# Antibody Fv variants against an Acidobacteriota CopG domain protein

The target was the ribbon-helix-helix protein CopG domain-containing protein from Acidobacteriota bacterium.

Target sequence: MVRPSLRTRSVGARLTAAEYASLERQAEASGQSLSEWCREVMLASVNGQAPKNRQSVGTEVQAVMAEIVALRTILLNVIYKQANGESLTAEEMQRLIERADADKLKKAADRLQQGSKSSST

Starting Fv, numbered sequentially along each chain: VH: EVQLQQSGAELVKPGASVKLSCKASGYDDYYSIDYWVKQRPGQGPEWIGEINLFYESIKFNEKFKSKATLTVDKSSSTAYIQLSSLTSEDSAVYYCSSRQFDIEQFILYEYWGQGTTLTVSS VL: DVVMTQTPKFLLVSAGDRVTITCKASQSVRNLLAWYQQKPGQSPKLLIYYASNRFTGVPDRFTGSGYGTDFTFTISAVQAEDLAVYFCQQHSSYPRTFGGGTKLEIK

Structure prediction before any mutation:
Amino acid sequence: MVRPSLRTRSVGARLTAAEYASLERQAEASGQSLSEWCREVMLASVNGQAPKNRQSVGTEVQAVMAEIVALRTILLNVIYKQANGESLTAEEMQRLIERADADKLKKAADRLQQGSKSSST
Amino acid sequence: EVQLQQSGAELVKPGASVKLSCKASGYDDYYSIDYWVKQRPGQGPEWIGEINLFYESIKFNEKFKSKATLTVDKSSSTAYIQLSSLTSEDSAVYYCSSRQFDIEQFILYEYWGQGTTLTVSS
Amino acid sequence: DVVMTQTPKFLLVSAGDRVTITCKASQSVRNLLAWYQQKPGQSPKLLIYYASNRFTGVPDRFTGSGYGTDFTFTISAVQAEDLAVYFCQQHSSYPRTFGGGTKLEIK
């Protein structure tokens, strides 16, 4: 296997404390180290492109929200079943999980759209 | 809102079978339990059995297990009870009921059909 | 099966009277007990669930209490429109079972 080219040169610039903190926040928001973020921004500028985002924030948030919503659905149905003096069989639990999974993406999208609308103009 | 419409009165002979229907309108396929109740004049209701539509499970009163068959046709939102080997003891009013729980709003709903009178007479 | 013993079987009262109906279960049903009203020629209507919770639209004069095996249903001031048969139902155990009913008549 051919190895990737080694990075053998570095570039430095002096920054004020405020400038450095601003760059750190951008790198953290992108899920990257400061040096990697800076490298990507500099290379994107050479190519006339915006820096690549390693993950879409919306996609990751949607996935997490879907799992939270599915967990909420399962929990509420278990609580309701127990409040009525009943227990879940294995078949019923499997059915509950299937129903929660079937609905989770739509419910997550609905909640994120509502929340995004509330926090932006 | 849900409304339950039951089929009309039946007059049948001993030994026959009959199938009674209960059609729901405005039905939301949420957490729903559809159950059937037998009530003879001057007596309290007897629970026959239920179909839990969410969990797709059936429970029966052992007293009725060989007498009654419960089914649901989801495409028409209609529940059925079939009563076999009819005797005069089966003459009663039969009610369907739907207990629904809206898990998102945490609200309980309960609906009853108007009842179907079954008379078993020679 | 859980046997629900309901008393009294009959009540004849005047408008404005306080009515008390009891149900006793042969074993604990916790608070998983409902009270129903059935007017002549009508299907049952839910009044009280979980022993003491009033169903939507049910007047304040209808109350329920109890836990375990002993349950009480009260109408604080009976009205002419309350003429009905009343019965309890437990849903703690299968099969679900009903009390034998109490016929309420108004003088």

Every structure and outcome here was a computer prediction, and none came from the bench.

## VH F54->Y + F101->H

VH F54->Y + F101->H was evaluated for its effect on binding, and the predicted call was roughly neutral. VH Y54 lay against target N77, L96 and R99, as the phenylalanine had. VH H101 stayed against target Y80 and added a hydrogen bond to it. Further hydrogen bonds appeared, from VH S57 to target E92 and from VL R30 to the target A83 backbone, but brought no net benefit. The starting design remained the current lead.

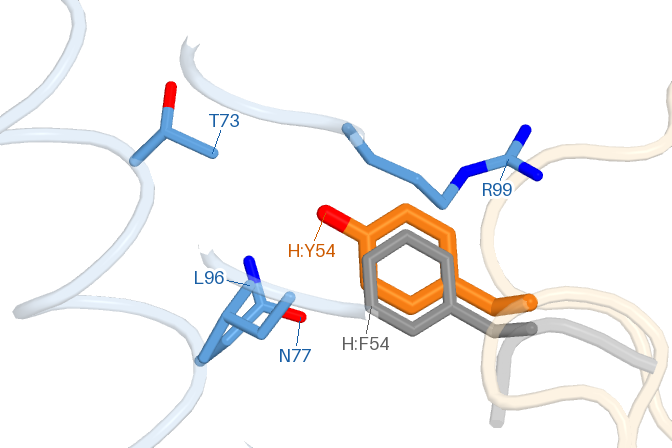
VH F54->Y beside target T73, N77, L96 and R99, with the old side chain gray, the new one orange and target residues blue. Each close-up shows one of several predicted models, with close polar atoms joined by dashes; a bond that most other predictions lack is treated as absent in the text.

## VH Y55->W + S57->I + F106->I + VL L32->M

VH Y55->W + S57->I + F106->I + VL L32->M: a far worse predicted binder. In the lead, VH Y55 rested against target K81, L88 and E92, VH S57 grazed E92, VL L32 met target N84, and VH F106 had no consistent partner. The mutant could not be placed reliably, so crowding from the larger side chains near E92 was only a guess. It was dropped.

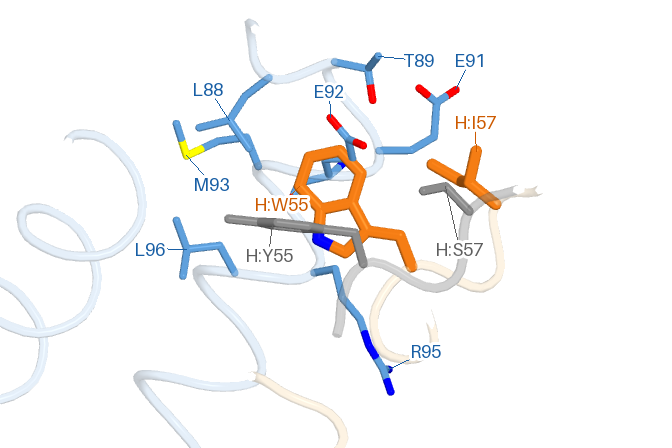
VH Y55->W + S57->I laid onto the earlier design's pose, near target L88, E92, R95 and L96.

## VH S57->T + F101->A

With mutant VH S57->T + F101->A, predicted binding was enhanced. VH T57 only brushed target E92, like the serine before it. VH A101 still reached target Y80 with just a methyl group, and VH L108 now met that ring too. The smaller residue may have let CDR-H3 settle around Y80, although the threonine could also have contributed. Both changes went into the new lead.

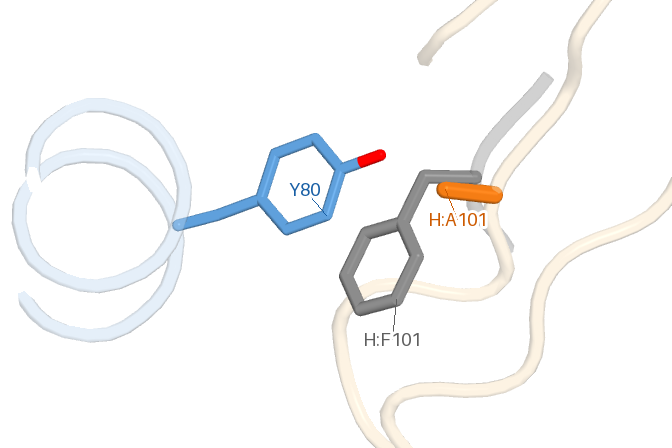
VH F101->A next to target Y80.

## VH Y30->W + F54->S + A101->L + VL Y94->N

Summary for VH Y30->W + F54->S + A101->L + VL Y94->N: a large predicted setback. VH W30 turned a marginal position into contacts with target T73, D103 and K107, and VH L101 still met target Y80. However, VH S54 traded the ring's contacts with target N77, L96 and R99 for a hydrogen bond to N77. VL N94 lost the hydrogen bond to target E86, and VH E104 lost its salt bridge to target R72. Those losses probably outweighed the gains, and the lead stood.

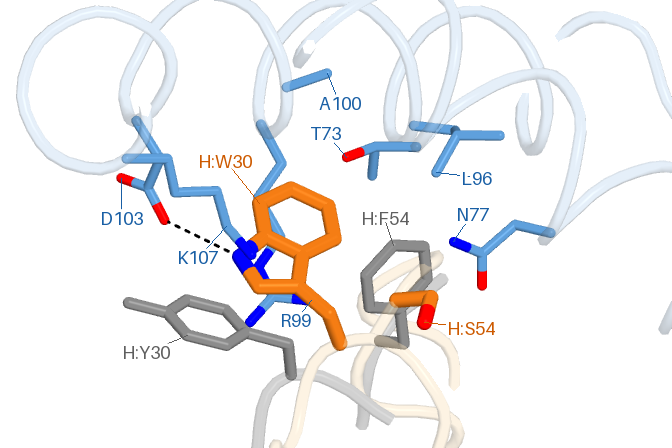
VH Y30->W + F54->S among target T73, N77, L96, R99, D103 and K107.

## VH Y30->F + F54->L + VL Y50->F + R96->Q

VH Y30->F + F54->L + VL Y50->F + R96->Q seemed to diminish modelled affinity sharply. VH F30 gained contact with target R99 and A100, while VH L54 still covered target N77, L96 and R99. Without a hydroxyl, VL F50 lost the hydrogen bond to target N84, and uncharged VL Q96 lost the salt bridge to target E86. These missing polar links to the light chain were a plausible cause, and nothing was kept.

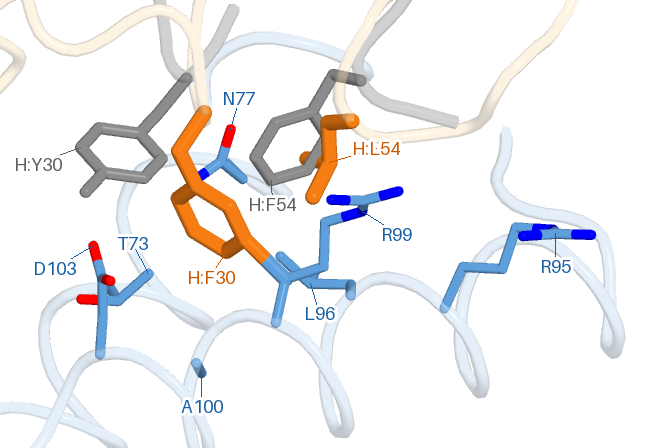
VH F54->L + Y30->F near target N77, L96, R99 and A100.

## VH F54->Y + VL R30->W

Once VH F54->Y + VL R30->W was in the sequence, predicted affinity was much lower. In the lead, VH F54 sat against target N77, L96 and R99, and VL R30 skimmed target G85. No trustworthy binding arrangement emerged, so contacts could not explain the drop. VH Y54 had been tolerated in the first mutant, though with different neighbors. The lead was unchanged.

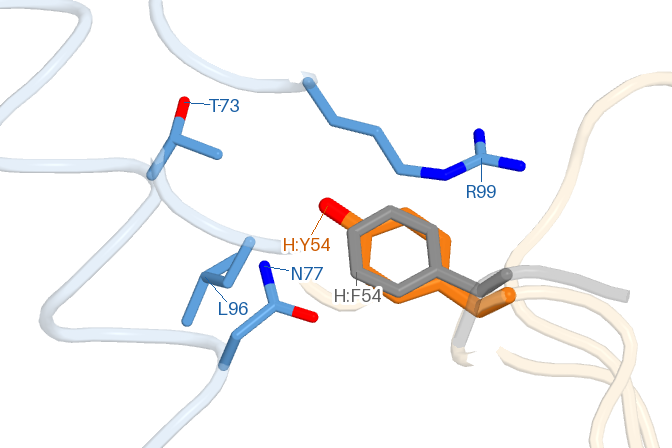
VH F54->Y with target T73, N77, L96 and R99.

## VH F106->I + VL Y94->H

VH F106->I + VL Y94->H was assessed next, and the computed verdict was strongly unfavorable. In the current lead, VH F106 leaned on target Y80 and VL Y94 hydrogen-bonded to target E86. Isoleucine offers no flat aromatic face, and histidine has less reach than tyrosine, so either contact could have suffered. The mutant's position was too uncertain to tell, and it was set aside.

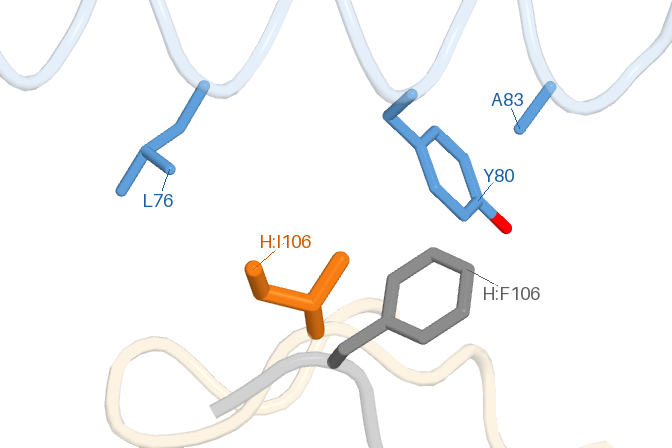
VH F106->I laid onto the earlier design's pose, beside target L76, Y80 and A83.

## VH D29->G + F106->W + VL L32->E + R96->F

VH D29->G + F106->W + VL L32->E + R96->F: a much weaker binder in the prediction, with no dependable placement. Beforehand, VH D29 grazed target R99, VH F106 met target Y80, VL L32 met target N84, and VL R96 paired with target E86. Removing that positive charge while adding a negative one nearby may have suited the acidic E86 loop poorly. None of the changes was retained.

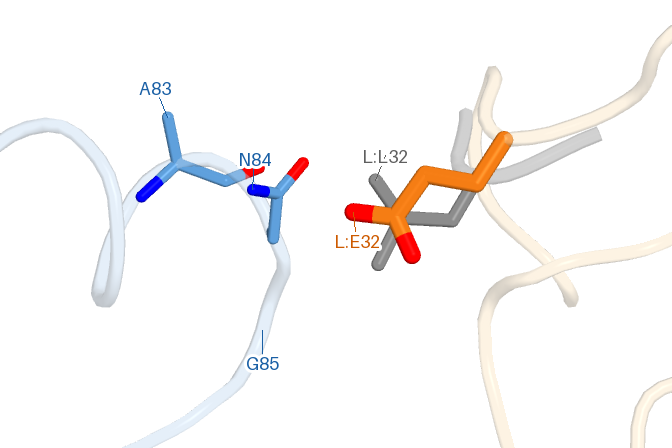
VL L32->E beside target A83, N84 and G85.

## VH F54->W + E56->D + A101->M + L108->N

For mutant VH F54->W + E56->D + A101->M + L108->N, predicted binding was diminished. VH W54 gained a hydrogen bond to target N77 but lost touch with target L96. VH D56 preserved the salt bridge to target R95, VH M101 stayed against target Y80, and VH N108 replaced a nonpolar contact with that ring by a hydrogen bond. Losing hydrophobic contact may have cost more than the polar bonds returned. The lead stayed in place.

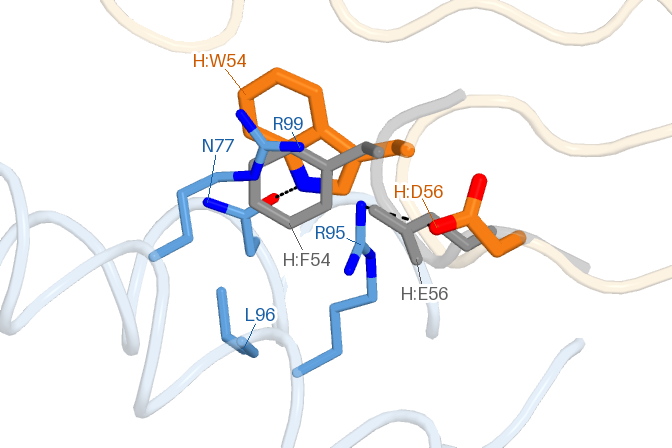
VH F54->W + E56->D near target N77, R95, L96 and R99.

## VH Y30->D + F54->Y + I103->V + VL F55->H

Summary for VH Y30->D + F54->Y + I103->V + VL F55->H: a predicted improvement. VH Y54 hydrogen-bonded to target N77 while still covering N77, L96 and R99, a combination that serine and tryptophan had missed. VH D30 only skirted R99, though its charge may have suited the arginine. The shorter VH V103 kept target Y80 but gave up L76 and N77, and VL H55 made no lasting contact.

Elsewhere, VH F106 reached target A83, while VH E104 lost a salt bridge to target R111 and VH L108 eased away from Y80. No single change could be credited, and all were carried forward as the lead.

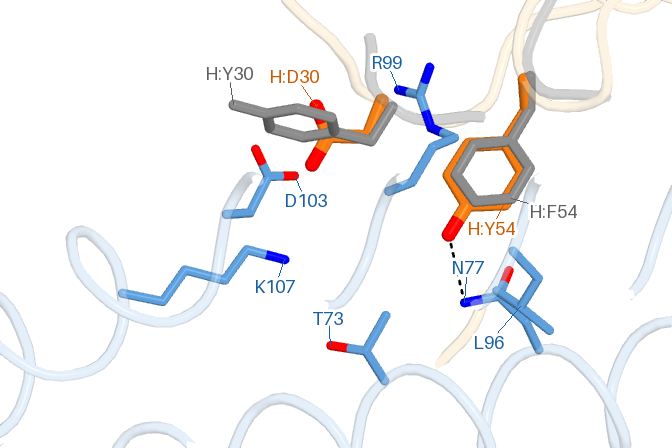
VH F54->Y + Y30->D among target N77, L96, R99 and D103.

## VH I58->L + L108->I + VL R30->W + S92->Y

VH I58->L + L108->I + VL R30->W + S92->Y appeared to enhance modelled affinity. VH L58 stayed clear of the target, and VH I108 remained at the fringe of target Y80. VL R30 had only skimmed target Q82 through G85, and VL S92 had no regular partner, but both new rings lay against G85. Glycine leaves its backbone exposed, which plausibly suited flat side chains.

This mutant became the lead. It contained both VH Y54 and VL W30, the pair that had fared badly earlier, so their effect apparently depended on the surrounding sequence.

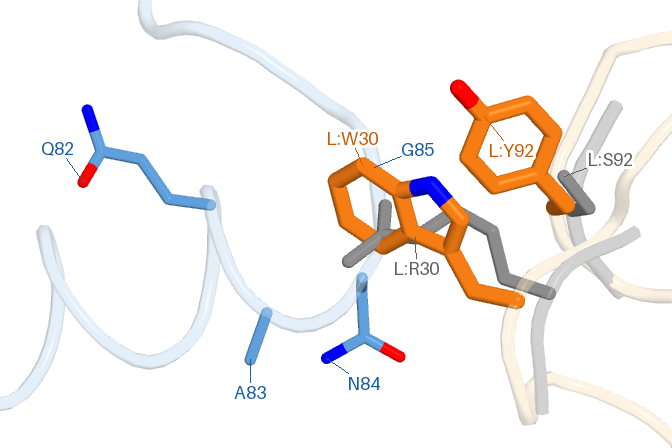
VL R30->W + S92->Y beside target Q82, A83, N84 and G85.

## VH Y55->D + I108->L + VL W30->F + H91->L

With VH Y55->D + I108->L + VL W30->F + H91->L in place, expected affinity was far lower, and no convincing complex emerged. VH Y55 had covered target K81, L88 and E92, so aspartate would have removed a ring and put a negative charge near E92. That was a reasonable suspect, although the contact of VL W30 with target G85 was also at stake. VH I108 and VL H91 had been peripheral to target Y80 and N84, respectively. The lead was kept.

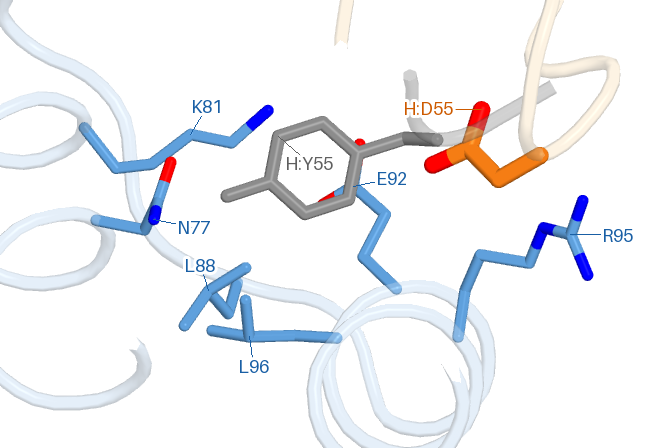
VH Y55->D laid onto the earlier design's pose, near target K81, L88 and E92.

## VH Y31->N + E56->W + F106->L + VL L32->K

VH Y31->N + E56->W + F106->L + VL L32->K was evaluated, and the predicted effect was highly unfavorable. VH N31 left target Y80 for a hydrogen bond to target R99. VH L106 hardly reached Y80 and lost target A83. VH W56 still touched target R95 but could not form the salt bridge, while VL K32 stayed against target N84.

The VH Y54 hydrogen bond to target N77 and the VL W30 contact with target G85 also disappeared. Uncovering Y80 and unpairing R95 probably both hurt, and the mutant was discarded.

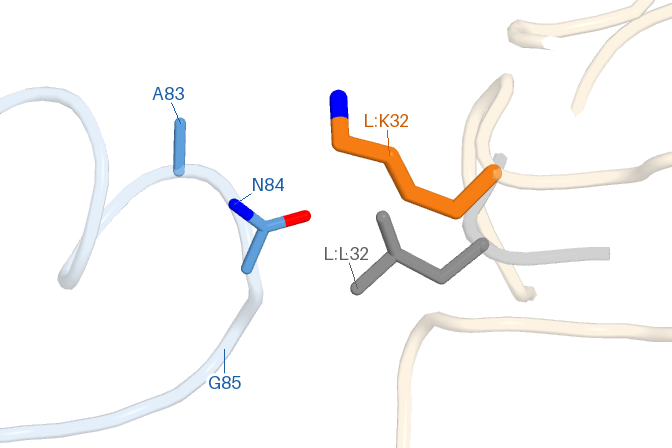
VL L32->K next to target A83, N84 and G85.

## VH Y55->F + T57->G + A101->V + VL L32->R

VH Y55->F + T57->G + A101->V + VL L32->R: a far poorer predicted binder. In the lead, VH Y55 and T57 both met target E92, VH A101 met target Y80, and VL L32 met target N84. The changes removed hydroxyls near E92 and added bulk at the other sites. With no reliable model of the complex, the cause remained open, and the lead stood.

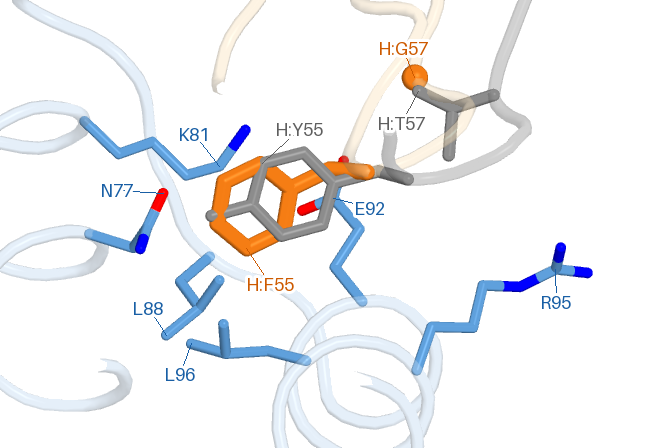
VH Y55->F + T57->G near target K81, L88 and E92.

## The final design and what the predictions favored

The best design came from the VH I58->L + L108->I + VL R30->W + S92->Y mutant. It was predicted to bind far better than the start, with moderate confidence in its interface.

Final sequence: VH: EVQLQQSGAELVKPGASVKLSCKASGYDDDYSIDYWVKQRPGQGPEWIGEINLYYETLKFNEKFKSKATLTVDKSSSTAYIQLSSLTSEDSAVYYCSSRQADVEQFIIYEYWGQGTTLTVSS VL: DVVMTQTPKFLLVSAGDRVTITCKASQSVWNLLAWYQQKPGQSPKLLIYYASNRHTGVPDRFTGSGYGTDFTFTISAVQAEDLAVYFCQQHYSYPRTFGGGTKLEIK

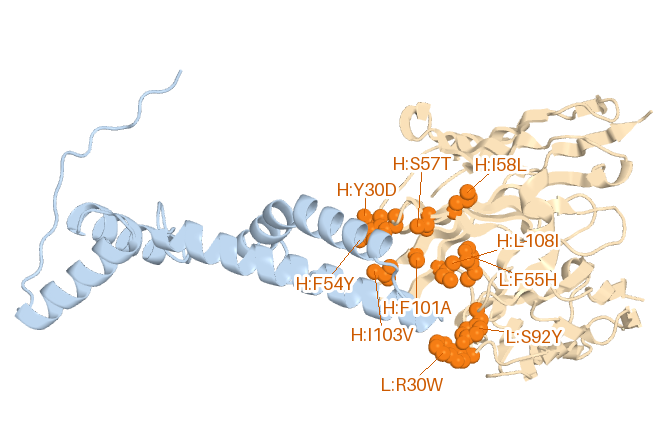
The whole final complex, with the target pale blue, the binder pale orange and side chains that differ from the start as orange spheres.

Because changes always came in groups, these preferences were inferences. On the target's helices, the predictions favored surrounding Y80 with aromatic VH Y31 and F106 and small nonpolar VH A101 and V103. They favored tyrosine at VH 54 to cover target L96 and R99 while hydrogen-bonding to N77, and at VH 55 against target K81, L88 and E92, with VH T57 alongside. Acidic VH E56 and E104 paired with target R95 and R72.

Around the target's loop, they favored VL L32 and the hydroxyl of VL Y50 at N84, the rings of VL W30 and Y92 over G85, and VL Y94 and positively charged R96 at E86.

Every mutant that replaced VH Y55, VH F106, VL L32, VL Y94 or VL R96 was predicted to be much worse. The predictions argued for leaving those alone, keeping VH 101 small, and not trading ring contacts or salt bridges for extra hydrogen bonds.